# Nanobody substitutions against a Deinococcus malanensis winged helix-turn-helix domain-containing protein

Target sequence: MPVPTYDELLEPTVHALQDLGGQATNTEIEQRVIERLSLSEDVVREPHGTTGQTSLAYRLAWARTYLKTSGYLQRVSTGVWQLTPEGLQATTVDPAQVKQMVRN

Starting nanobody, numbered sequentially along the chain: QVQLVESGGALVQPGGSLRLSCAASGFTISGYAMRWYRQAPGKEREWVAGMGPLGDLISYEDSVKGRFTISRDDARNTVYLQMNSLKPEDTAVYYCNVLQSSSYWGQGTQVTVSS

Folding the sequences together gives this model.
């Protein structure tokens, strides 16, 4: 099973934050997404280059950036995220719509 | 100065019930997301239930839905986890958690479900 693309991580990221009470750290979001998607150890450990960062962590960072720009998330402080009112209400997240909002 | 103290863990038979309490001090729980986690022997700590800052956004891990209920009493500055229909796989140390600028944890309370 390949590491999810950032498109595939958009909706699970919003749901993870909803599970965690609307606010969460990067690490908490990642752990909750792993649980929601039942990701295997191999997927979770897949490295991103030689930086010590995993591919999952790298792609989740991009997912959070897209969700922020498209109005689902806002940054509270370094490494801490909060759902916007739109994010609190969301049941689904359409990757195509998110990408369009990010591009102008 | 943030402290969370869990209590109410016990040994119970399968099908039994327990209510866990998480007494908070050094902050007022209203306005913060509050969570319950658990850690079974030899496993990583896992999320069980969460509650949003206004007592909203209540969510549960699939394996506990319909059996566990998170709630809070703002006047007592306490979060609760009512656990019904307990199963042996619910055996774990249960932790209360709050997120402010960083995550804070209690010491945990042991729940053992055994026939």
């Amino acid at each position: 099973m390949p590491v999810p693309t950032y498109d595939e991580l958009l909706e699970p990221t919003v749901h993870a934050l909803q599970d965690l009470g609307g606010q969460a750290t990067n690490t908490e979001i990642e752990q909750r997404v792993i649980e929601r998607l039942s990701l295997s150890e191999d997927v979770v450990r897949e490295p991103h280059g030689t930086t010590g960062q995993t591919s999952l962590a790298y792609r989740l960072a991009w997912a959070r950036t897209y969700l922020k720009t498209s109005g689902y998330l806002q940054r509270v402080s370094t490494g801490v995220w909060q759902l916007t009112p739109e994010g609190l209400q969301a049941t689904t997240v359409d990757p195509a719509q998110v990408k369009q909002m990010v591009r102008n | 100065q943030v402290q969370l103290v869990e209590s109410g863990g016990a040994l119970v038979q399968p099908g039994g019930s327990l209510r866990l309490s998480c007494a908070a001090s050094g902050f007022t729980i209203s306005g913060y997301a509050m969570r319950w986690y658990r850690q079974a022997p030899g496993k990583e700590r896992e999320w069980v239930a969460g509650m949003g800052p206004l007592g909203d956004l209540i969510s549960y891990e699939d394996s506990v839905k319909g059996r566990f209920t998170i709630s809070r009493d703002d006047a007592r500055n306490t979060v609760y986890l009512q656990m019904n229909s307990l199963k042996p796989e619910d055996t774990a140390v249960y932790y209360c958690n709050v997120l402010q600028s960083s995550s804070y944890w209690g010491q945990g309370t042991q729940v053992t479900v055994s026939s």

All structures and outcomes here were computed predictions, and none was confirmed by experiment.

## 1. Leu57→Arg/Ser59→Lys/Ser103→Ala

In the binder's CDR2, Leu57 rested against target Leu88 and Ser59 against target Asp19, while Ser103 in CDR3 hydrogen-bonded to target Glu28. The mutant was predicted to bind more loosely than the starting design, which remained the current lead. It had no reliable placement on the target, and the loss could not be assigned to any one substitution.

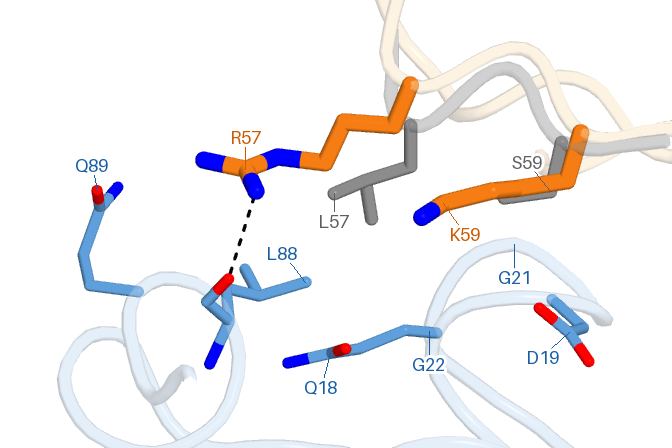
Leu57→Arg/Ser59→Lys near target Gln18, Asp19 and Leu88, with old side chains gray, new ones orange and target residues blue. Throughout, dashed lines are the polar contacts of just the one model drawn; the discussion ignores those that don't recur across predictions.

## 2. Arg35→Leu/Leu57→Lys/Asn97→Gly

Arg35 in CDR1 formed a salt bridge with target Glu28 and hydrogen-bonded to the target backbone at Leu20 and Gln23. Binder Leu57 touched target Leu88, and Asn97 in CDR3 grazed target Glu28. Against the current lead, the substitutions were predicted to make a poorer binder. No dependable binding mode emerged. Leucine can make none of the arginine's polar contacts, a plausible cause that this mutant did not isolate.

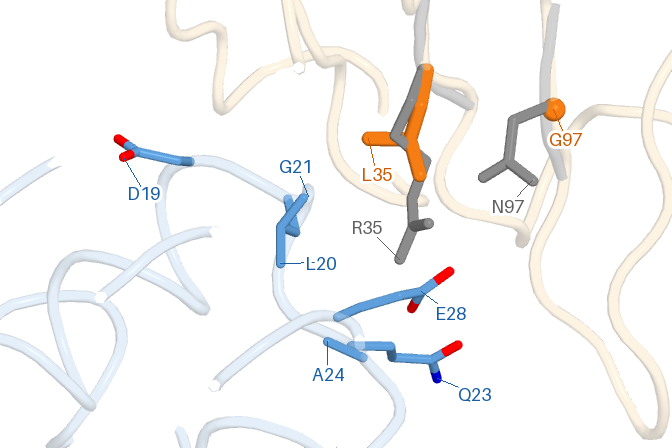
Arg35→Leu/Asn97→Gly, overlaid on the earlier pose, with target Leu20, Gln23 and Glu28.

## 3. Gln100→Leu

Gln100 in CDR3 had no consistent contact with the target. Replacing it with leucine destabilized the modelled complex. The binder's placement became uncertain, and the contacts did not explain why.

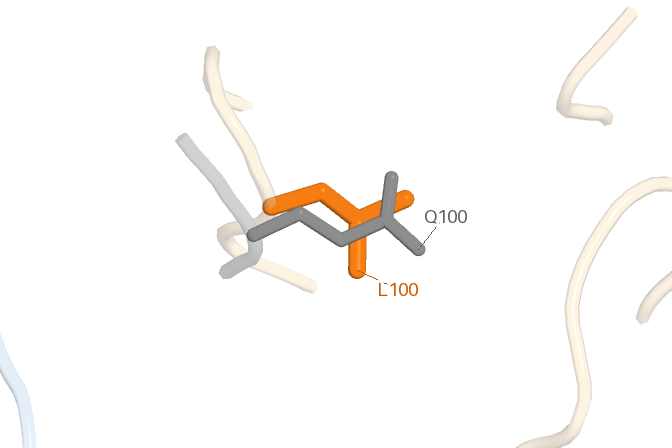
Gln100→Leu, overlaid on the earlier pose, with no target residue close enough to draw.

## 4. Arg35→Tyr

Binder Arg35 lay against target Leu20 and linked the target backbone to the Glu28 carboxylate. With tyrosine there, binding was predicted to be looser. The mutant did not dock convincingly, probably because a neutral ring with one hydroxyl cannot replace a charged group that donates several hydrogen bonds.

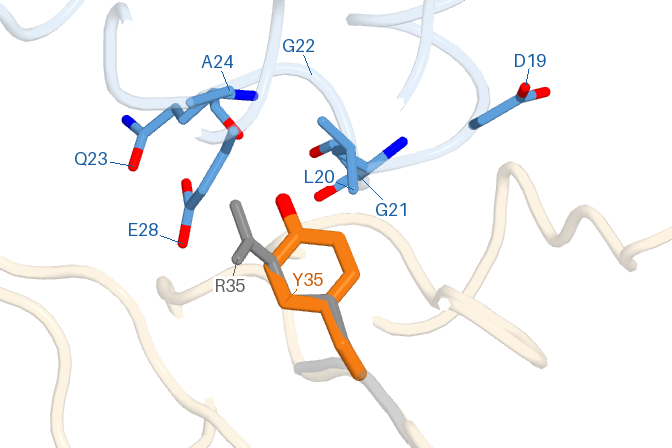
Arg35→Tyr, overlaid on the earlier pose, with target Leu20, Gln23 and Glu28.

## 5. Ala33→Tyr

Ala33 in CDR1 sat against Gly21 in a target loop. Tyrosine was predicted to leave the nanobody a poorer binder than the current lead. No clear bound arrangement was found. Glycine has no side chain and allows a close approach, so the ring may have had too little room.

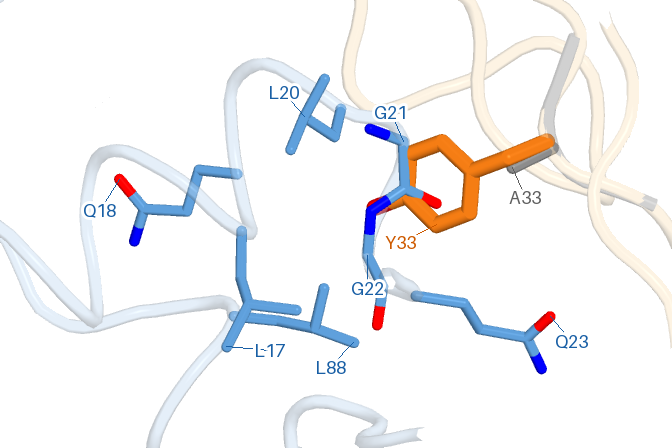
Ala33→Tyr, overlaid on the earlier pose, with target Leu20, Gly21 and Gly22.

## 6. Arg35→Lys/Ser59→Asn/Leu99→Arg

Binder Arg35 engaged target Leu20, Gln23 and Glu28, binder Ser59 touched target Asp19, and Leu99 in CDR3 covered target Gln23 and Ala24. Together the substitutions destabilized the predicted complex, leaving its geometry unresolved. Lysine keeps arginine's charge but lacks its broad array of hydrogen-bond donors, which may have mattered, although the other changes could also have been responsible.

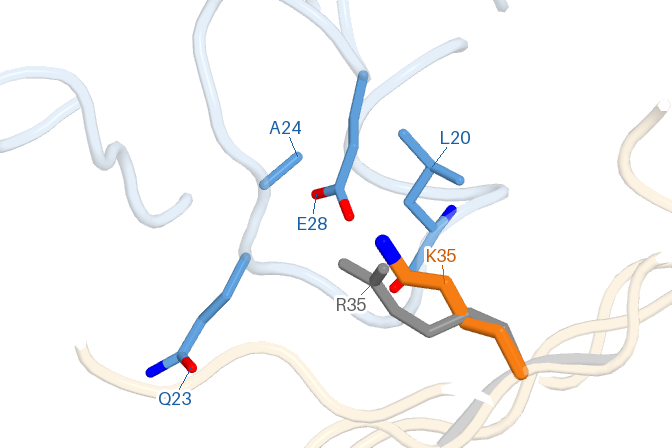
Arg35→Lys, overlaid on the earlier pose, with target Leu20, Gln23 and Glu28.

## 7. Gly52→Asn

Gly52 in CDR2 made only glancing contact with target Gly21. The mutant was predicted to bind far more tightly and replaced the starting design as the current lead. Asn52 settled against target Gly21, and binder Leu57 exchanged its contact with target Leu88 for one with target Gln18. A modest side chain probably filled space beside the target loop that glycine had left empty.

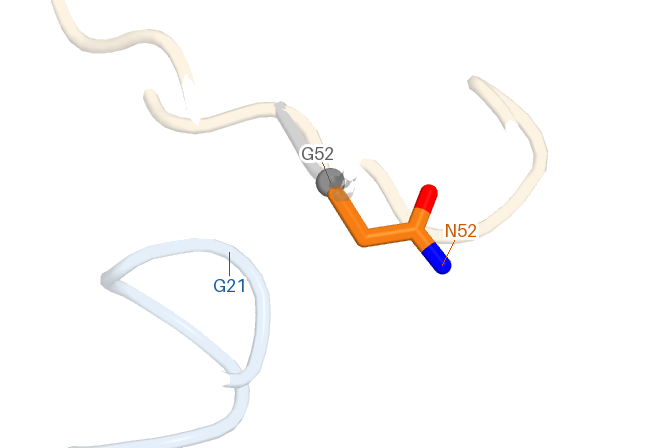
Gly52→Asn beside target Gly21.

## 8. Ala33→Pro/Leu57→Arg/Ser103→Ala

In the current lead, Ala33 touched target Gly21, Leu57 met target Gln18, and Ser103 now only brushed target Glu28. The combination was predicted to give a better binder, and all three substitutions were carried forward.

Pro33 kept the contact with target Gly21, Arg57 lay against target Leu88 and hydrogen-bonded to its backbone, and Ala103 stayed at the fringe of target Glu28. The new hydrogen bond or a stiffer CDR1 could have helped, but their effects were not separated here.

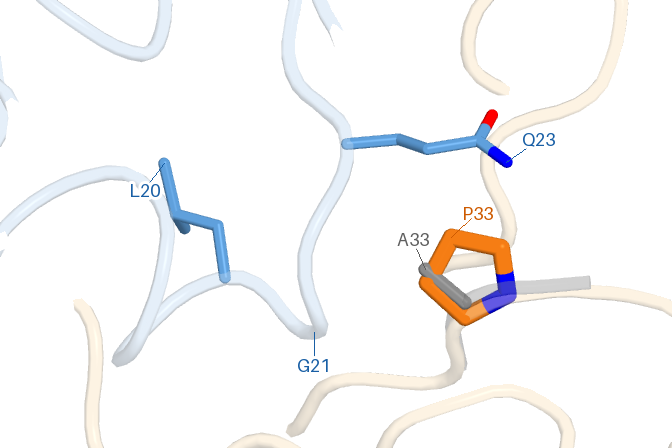
Ala33→Pro with target Leu20, Gly21 and Gln23.

## 9. Asp56→Ser/Arg57→Leu/Ala103→Ser

Asp56 in CDR2 had no lasting target contact, binder Arg57 bonded to the backbone of target Leu88, and binder Ala103 scarcely reached target Glu28. The substitutions, two of them reversions, stabilized the modelled complex. This mutant became the current lead, differing from the start by Pro33, Asn52 and Ser56.

Leu57 returned to target Gln18 and Ser103 regained its hydrogen bond to target Glu28, while Ser56 found no regular partner. The restored bond may have contributed, as may the removal of a negative charge from a binder facing several acidic residues.

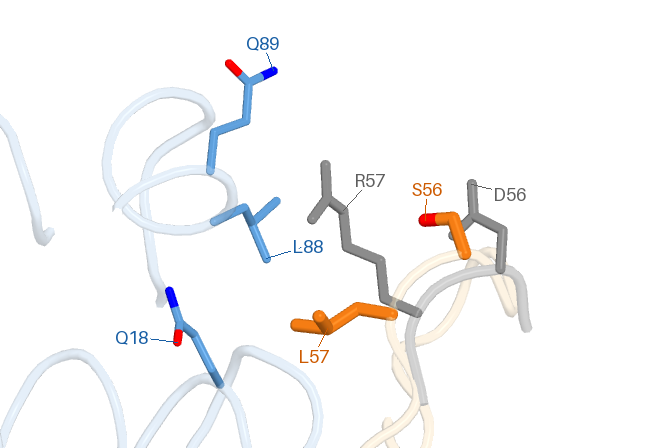
Asp56→Ser/Arg57→Leu with target Gln18, Leu88 and Gln89.

## 10. Ser59→Lys

Binder Ser59 touched Asp19 on a target helix. Lysine was predicted to tighten binding and was kept in the current lead. The longer side chain lay along both Gln18 and Asp19 of the target. Its reach probably helped, and its positive charge may have suited the aspartate, although no salt bridge was seen. The same substitution had been part of the unfavorable first mutant, so a combination's result need not hold for each member.

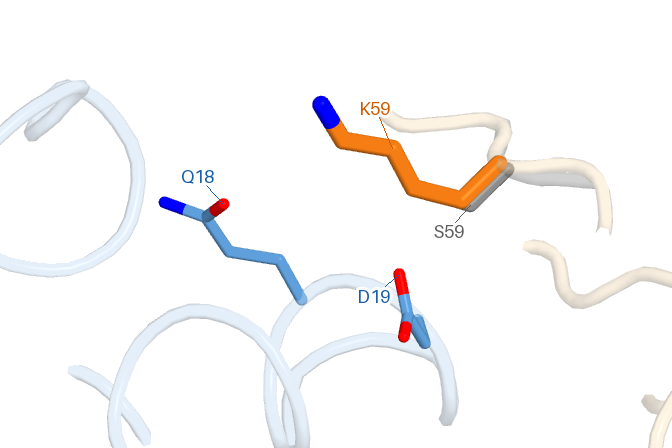
Ser59→Lys with target Gln18 and Asp19.

## 11. Gly50→Ile/Leu57→Ala/Ser103→Thr

Gly50 in CDR2 skimmed target Asp19, binder Leu57 leaned on target Gln18, and binder Ser103 hydrogen-bonded to target Glu28. Against the current lead, the prediction was a far poorer binder, with no trustworthy placement. Crowding by the branched isoleucine or threonine and lost packing at position 57 were all possible causes.

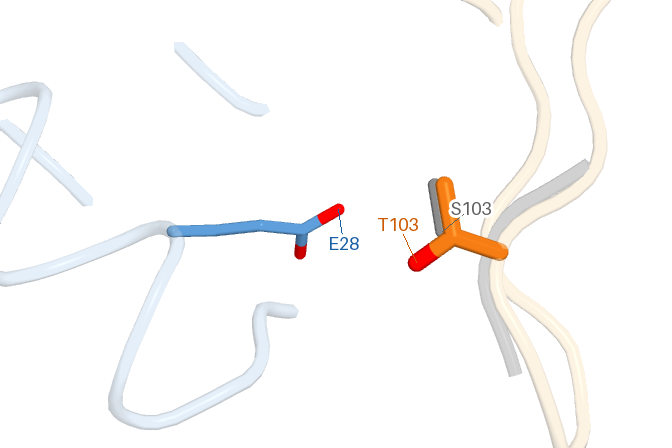
Ser103→Thr, overlaid on the earlier pose, with target Glu28.

## 12. Lys59→Leu

Binder Lys59 spanned target Gln18 and Asp19. Leucine greatly destabilized the predicted complex, and no well-defined binding mode remained. Since serine had been workable here and lysine better, this polar, acidic patch appeared to disfavor a branched hydrophobic partner.

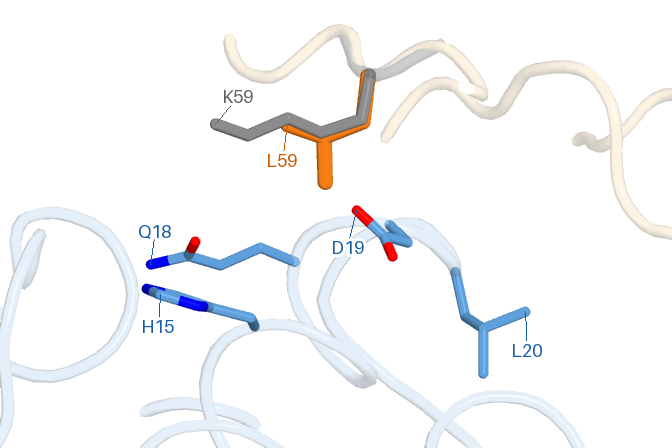
Lys59→Leu, overlaid on the earlier pose, with target His15, Gln18 and Asp19.

## 13. Asn52→Trp/Asn97→Phe/Leu99→Arg

On the binder, Asn52 rested on target Gly21, Asn97 grazed target Glu28, and Leu99 covered target Gln23 and Ala24. The mutant was predicted to bind far more loosely and could not be positioned with confidence. Three larger side chains may have overfilled a close-fitting interface, though none could be blamed individually.

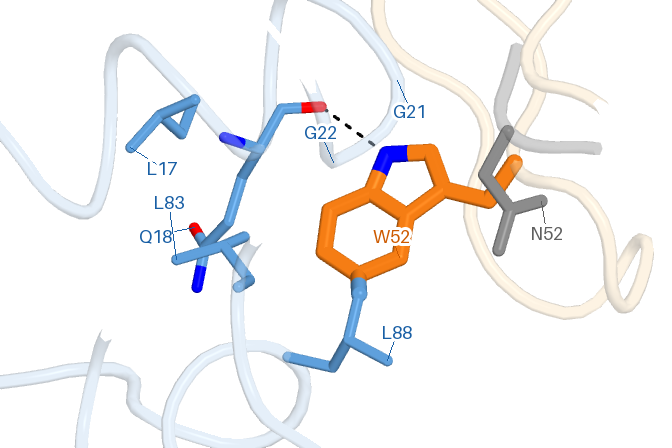
Asn52→Trp with target Gln18, Gly21 and Leu88.

## 14. Pro33→Ala

Binder Pro33 sat against target Gly21. Restoring alanine was predicted to leave binding about unchanged, and the current lead kept proline. Ala33 made the same contact, although the hydrogen bond from binder Ser103 to target Glu28 disappeared. Neither proline's rigidity nor that bond seemed essential in this background.

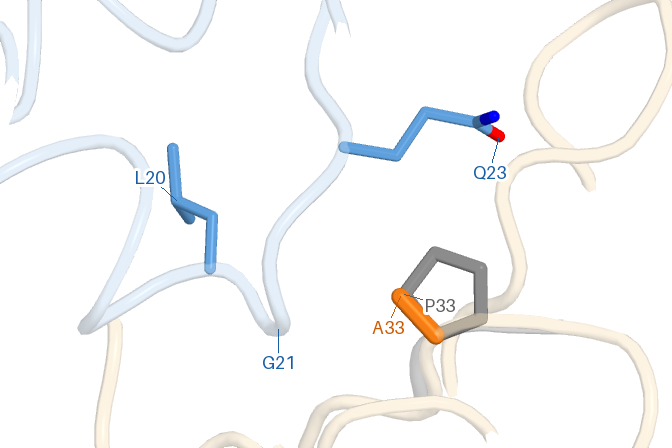
Pro33→Ala with target Leu20, Gly21 and Gln23.

## 15. Arg35→Ser

Binder Arg35 still held the target backbone at Leu20 and Gln23 and paired with target Glu28. Serine strongly destabilized the modelled complex, and the binder had no settled position. Serine is uncharged and was probably too short to bridge these groups. As with tyrosine, the result pointed to a need for arginine's reach, charge and hydrogen bonding.

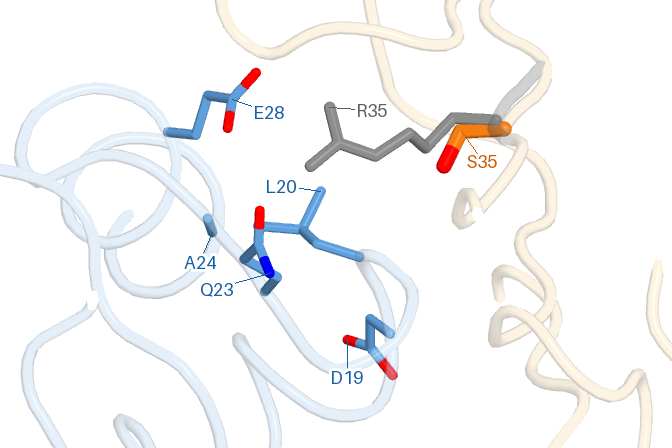
Arg35→Ser, overlaid on the earlier pose, with target Leu20, Gln23 and Glu28.

## 16. Leu99→Asn

Binder Leu99 lay over Gln23 and Ala24 on a target strand. With asparagine, predicted binding was far looser. Asn99 nevertheless hydrogen-bonded to target Gln23 and Glu28 and still touched target Ala24. Polar groups must shed water to enter an interface, and the new bonds probably did not repay that cost or replace leucine's hydrophobic packing.

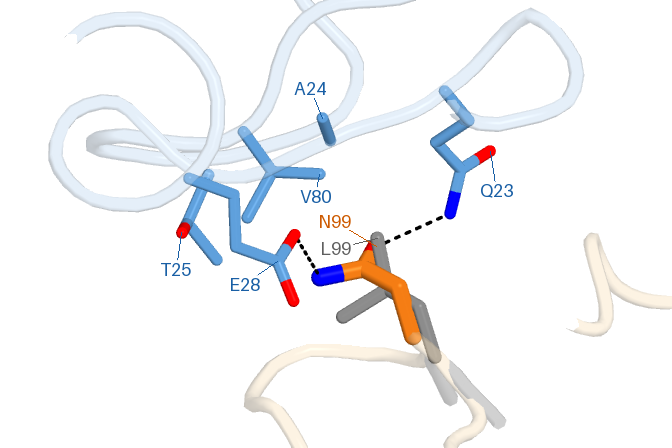
Leu99→Asn with target Gln23, Ala24 and Glu28.

## 17. Asn97→Gly

Binder Asn97 had only marginal contact with target Glu28. Glycine was predicted to make a much poorer binder than the current lead, and no reliable complex emerged. So light a contact did not explain the loss. Asparagine may have supported the base of CDR3, where glycine would add flexibility.

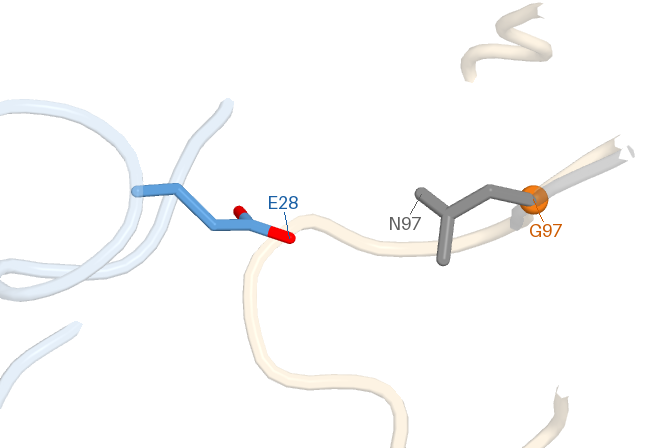
Asn97→Gly, overlaid on the earlier pose, with target Glu28.

## 18. Pro33→Thr

Binder Pro33 presented its nonpolar ring to target Gly21. Threonine greatly destabilized the computed complex, even though it kept the contact and added a hydrogen bond to that glycine's backbone. With alanine and proline accepted and tyrosine disfavored, the position seemed to need a compact, nonpolar side chain.

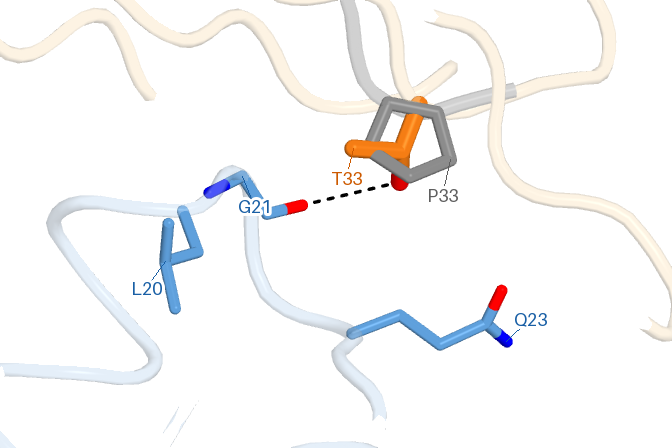
Pro33→Thr with target Leu20, Gly21 and Gln23.

## 19. Pro33→Asn/Pro53→Asn/Leu99→Gln

Binder Pro33 touched target Gly21, which Pro53 in CDR2 only brushed, and binder Leu99 covered target Gln23 and Ala24. The mutant was predicted to bind far more loosely and was not kept.

Asn33 hydrogen-bonded to the backbone of target Gly21, Asn53 had no persistent contact, and Gln99 shifted onto target Thr25 and Glu28. Binder Leu57 gained a contact with target Gly21, while binder Ser103 lost its hydrogen bond. The loss was consistent with the earlier single polar substitutions at 33 and 99, though each position's share was unknown.

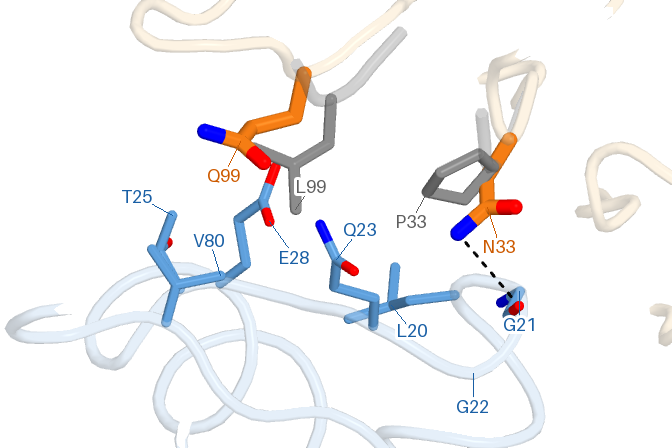
Pro33→Asn/Leu99→Gln with target Gly21, Thr25 and Glu28.

## The resulting design and what the target favors

The best design was mutant 10, carrying Ala33→Pro/Gly52→Asn/Asp56→Ser/Ser59→Lys. It was predicted to bind far more tightly than the starting nanobody, with a confidently modelled interface.

Final sequence: QVQLVESGGALVQPGGSLRLSCAASGFTISGYPMRWYRQAPGKEREWVAGMNPLGSLIKYEDSVKGRFTISRDDARNTVYLQMNSLKPEDTAVYYCNVLQSSSYWGQGTQVTVSS

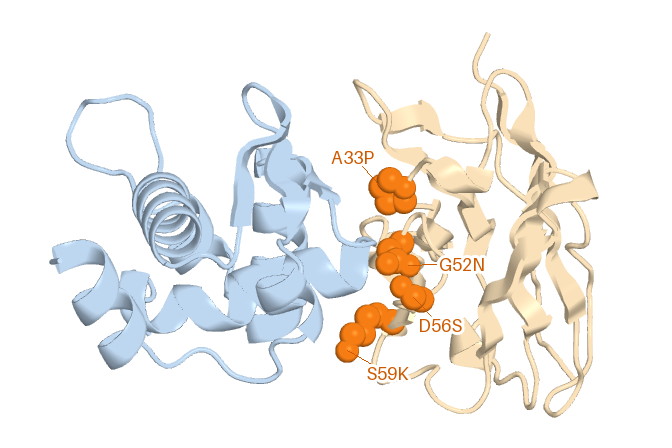
The whole final complex, with the target pale blue, the binder pale orange and side chains that differ from the start as orange spheres.

The predictions favored a binder that fitted closely around target Gly21 and the neighboring helix and strand. Arginine at binder position 35 supplied the polar anchor to target Glu28 and the backbone of target Leu20 and Gln23, while leucine at 99 gave hydrophobic cover to target Gln23 and Ala24. Framework Trp47, which was never varied, lay against target Asp19, Leu20 and Arg32 and hydrogen-bonded to the Asp19 backbone.

The gains traceable to single substitutions came from asparagine at 52, against target Gly21, and lysine at 59, along target Gln18 and Asp19. The predictions also favored proline or alanine at 33 and keeping binder Asn97 and Gln100, despite their scant contact. Binder Leu57 and Ser103 added contacts with target Gln18 and Glu28, respectively, but appeared more open to change.

The changes to avoid, by these predictions, were replacing Arg35, putting leucine at 59 or glycine at 97, and placing a bulky or polar residue at 33. Trading nonpolar packing for extra hydrogen bonds at either 33 or 99 gave much weaker predicted binding.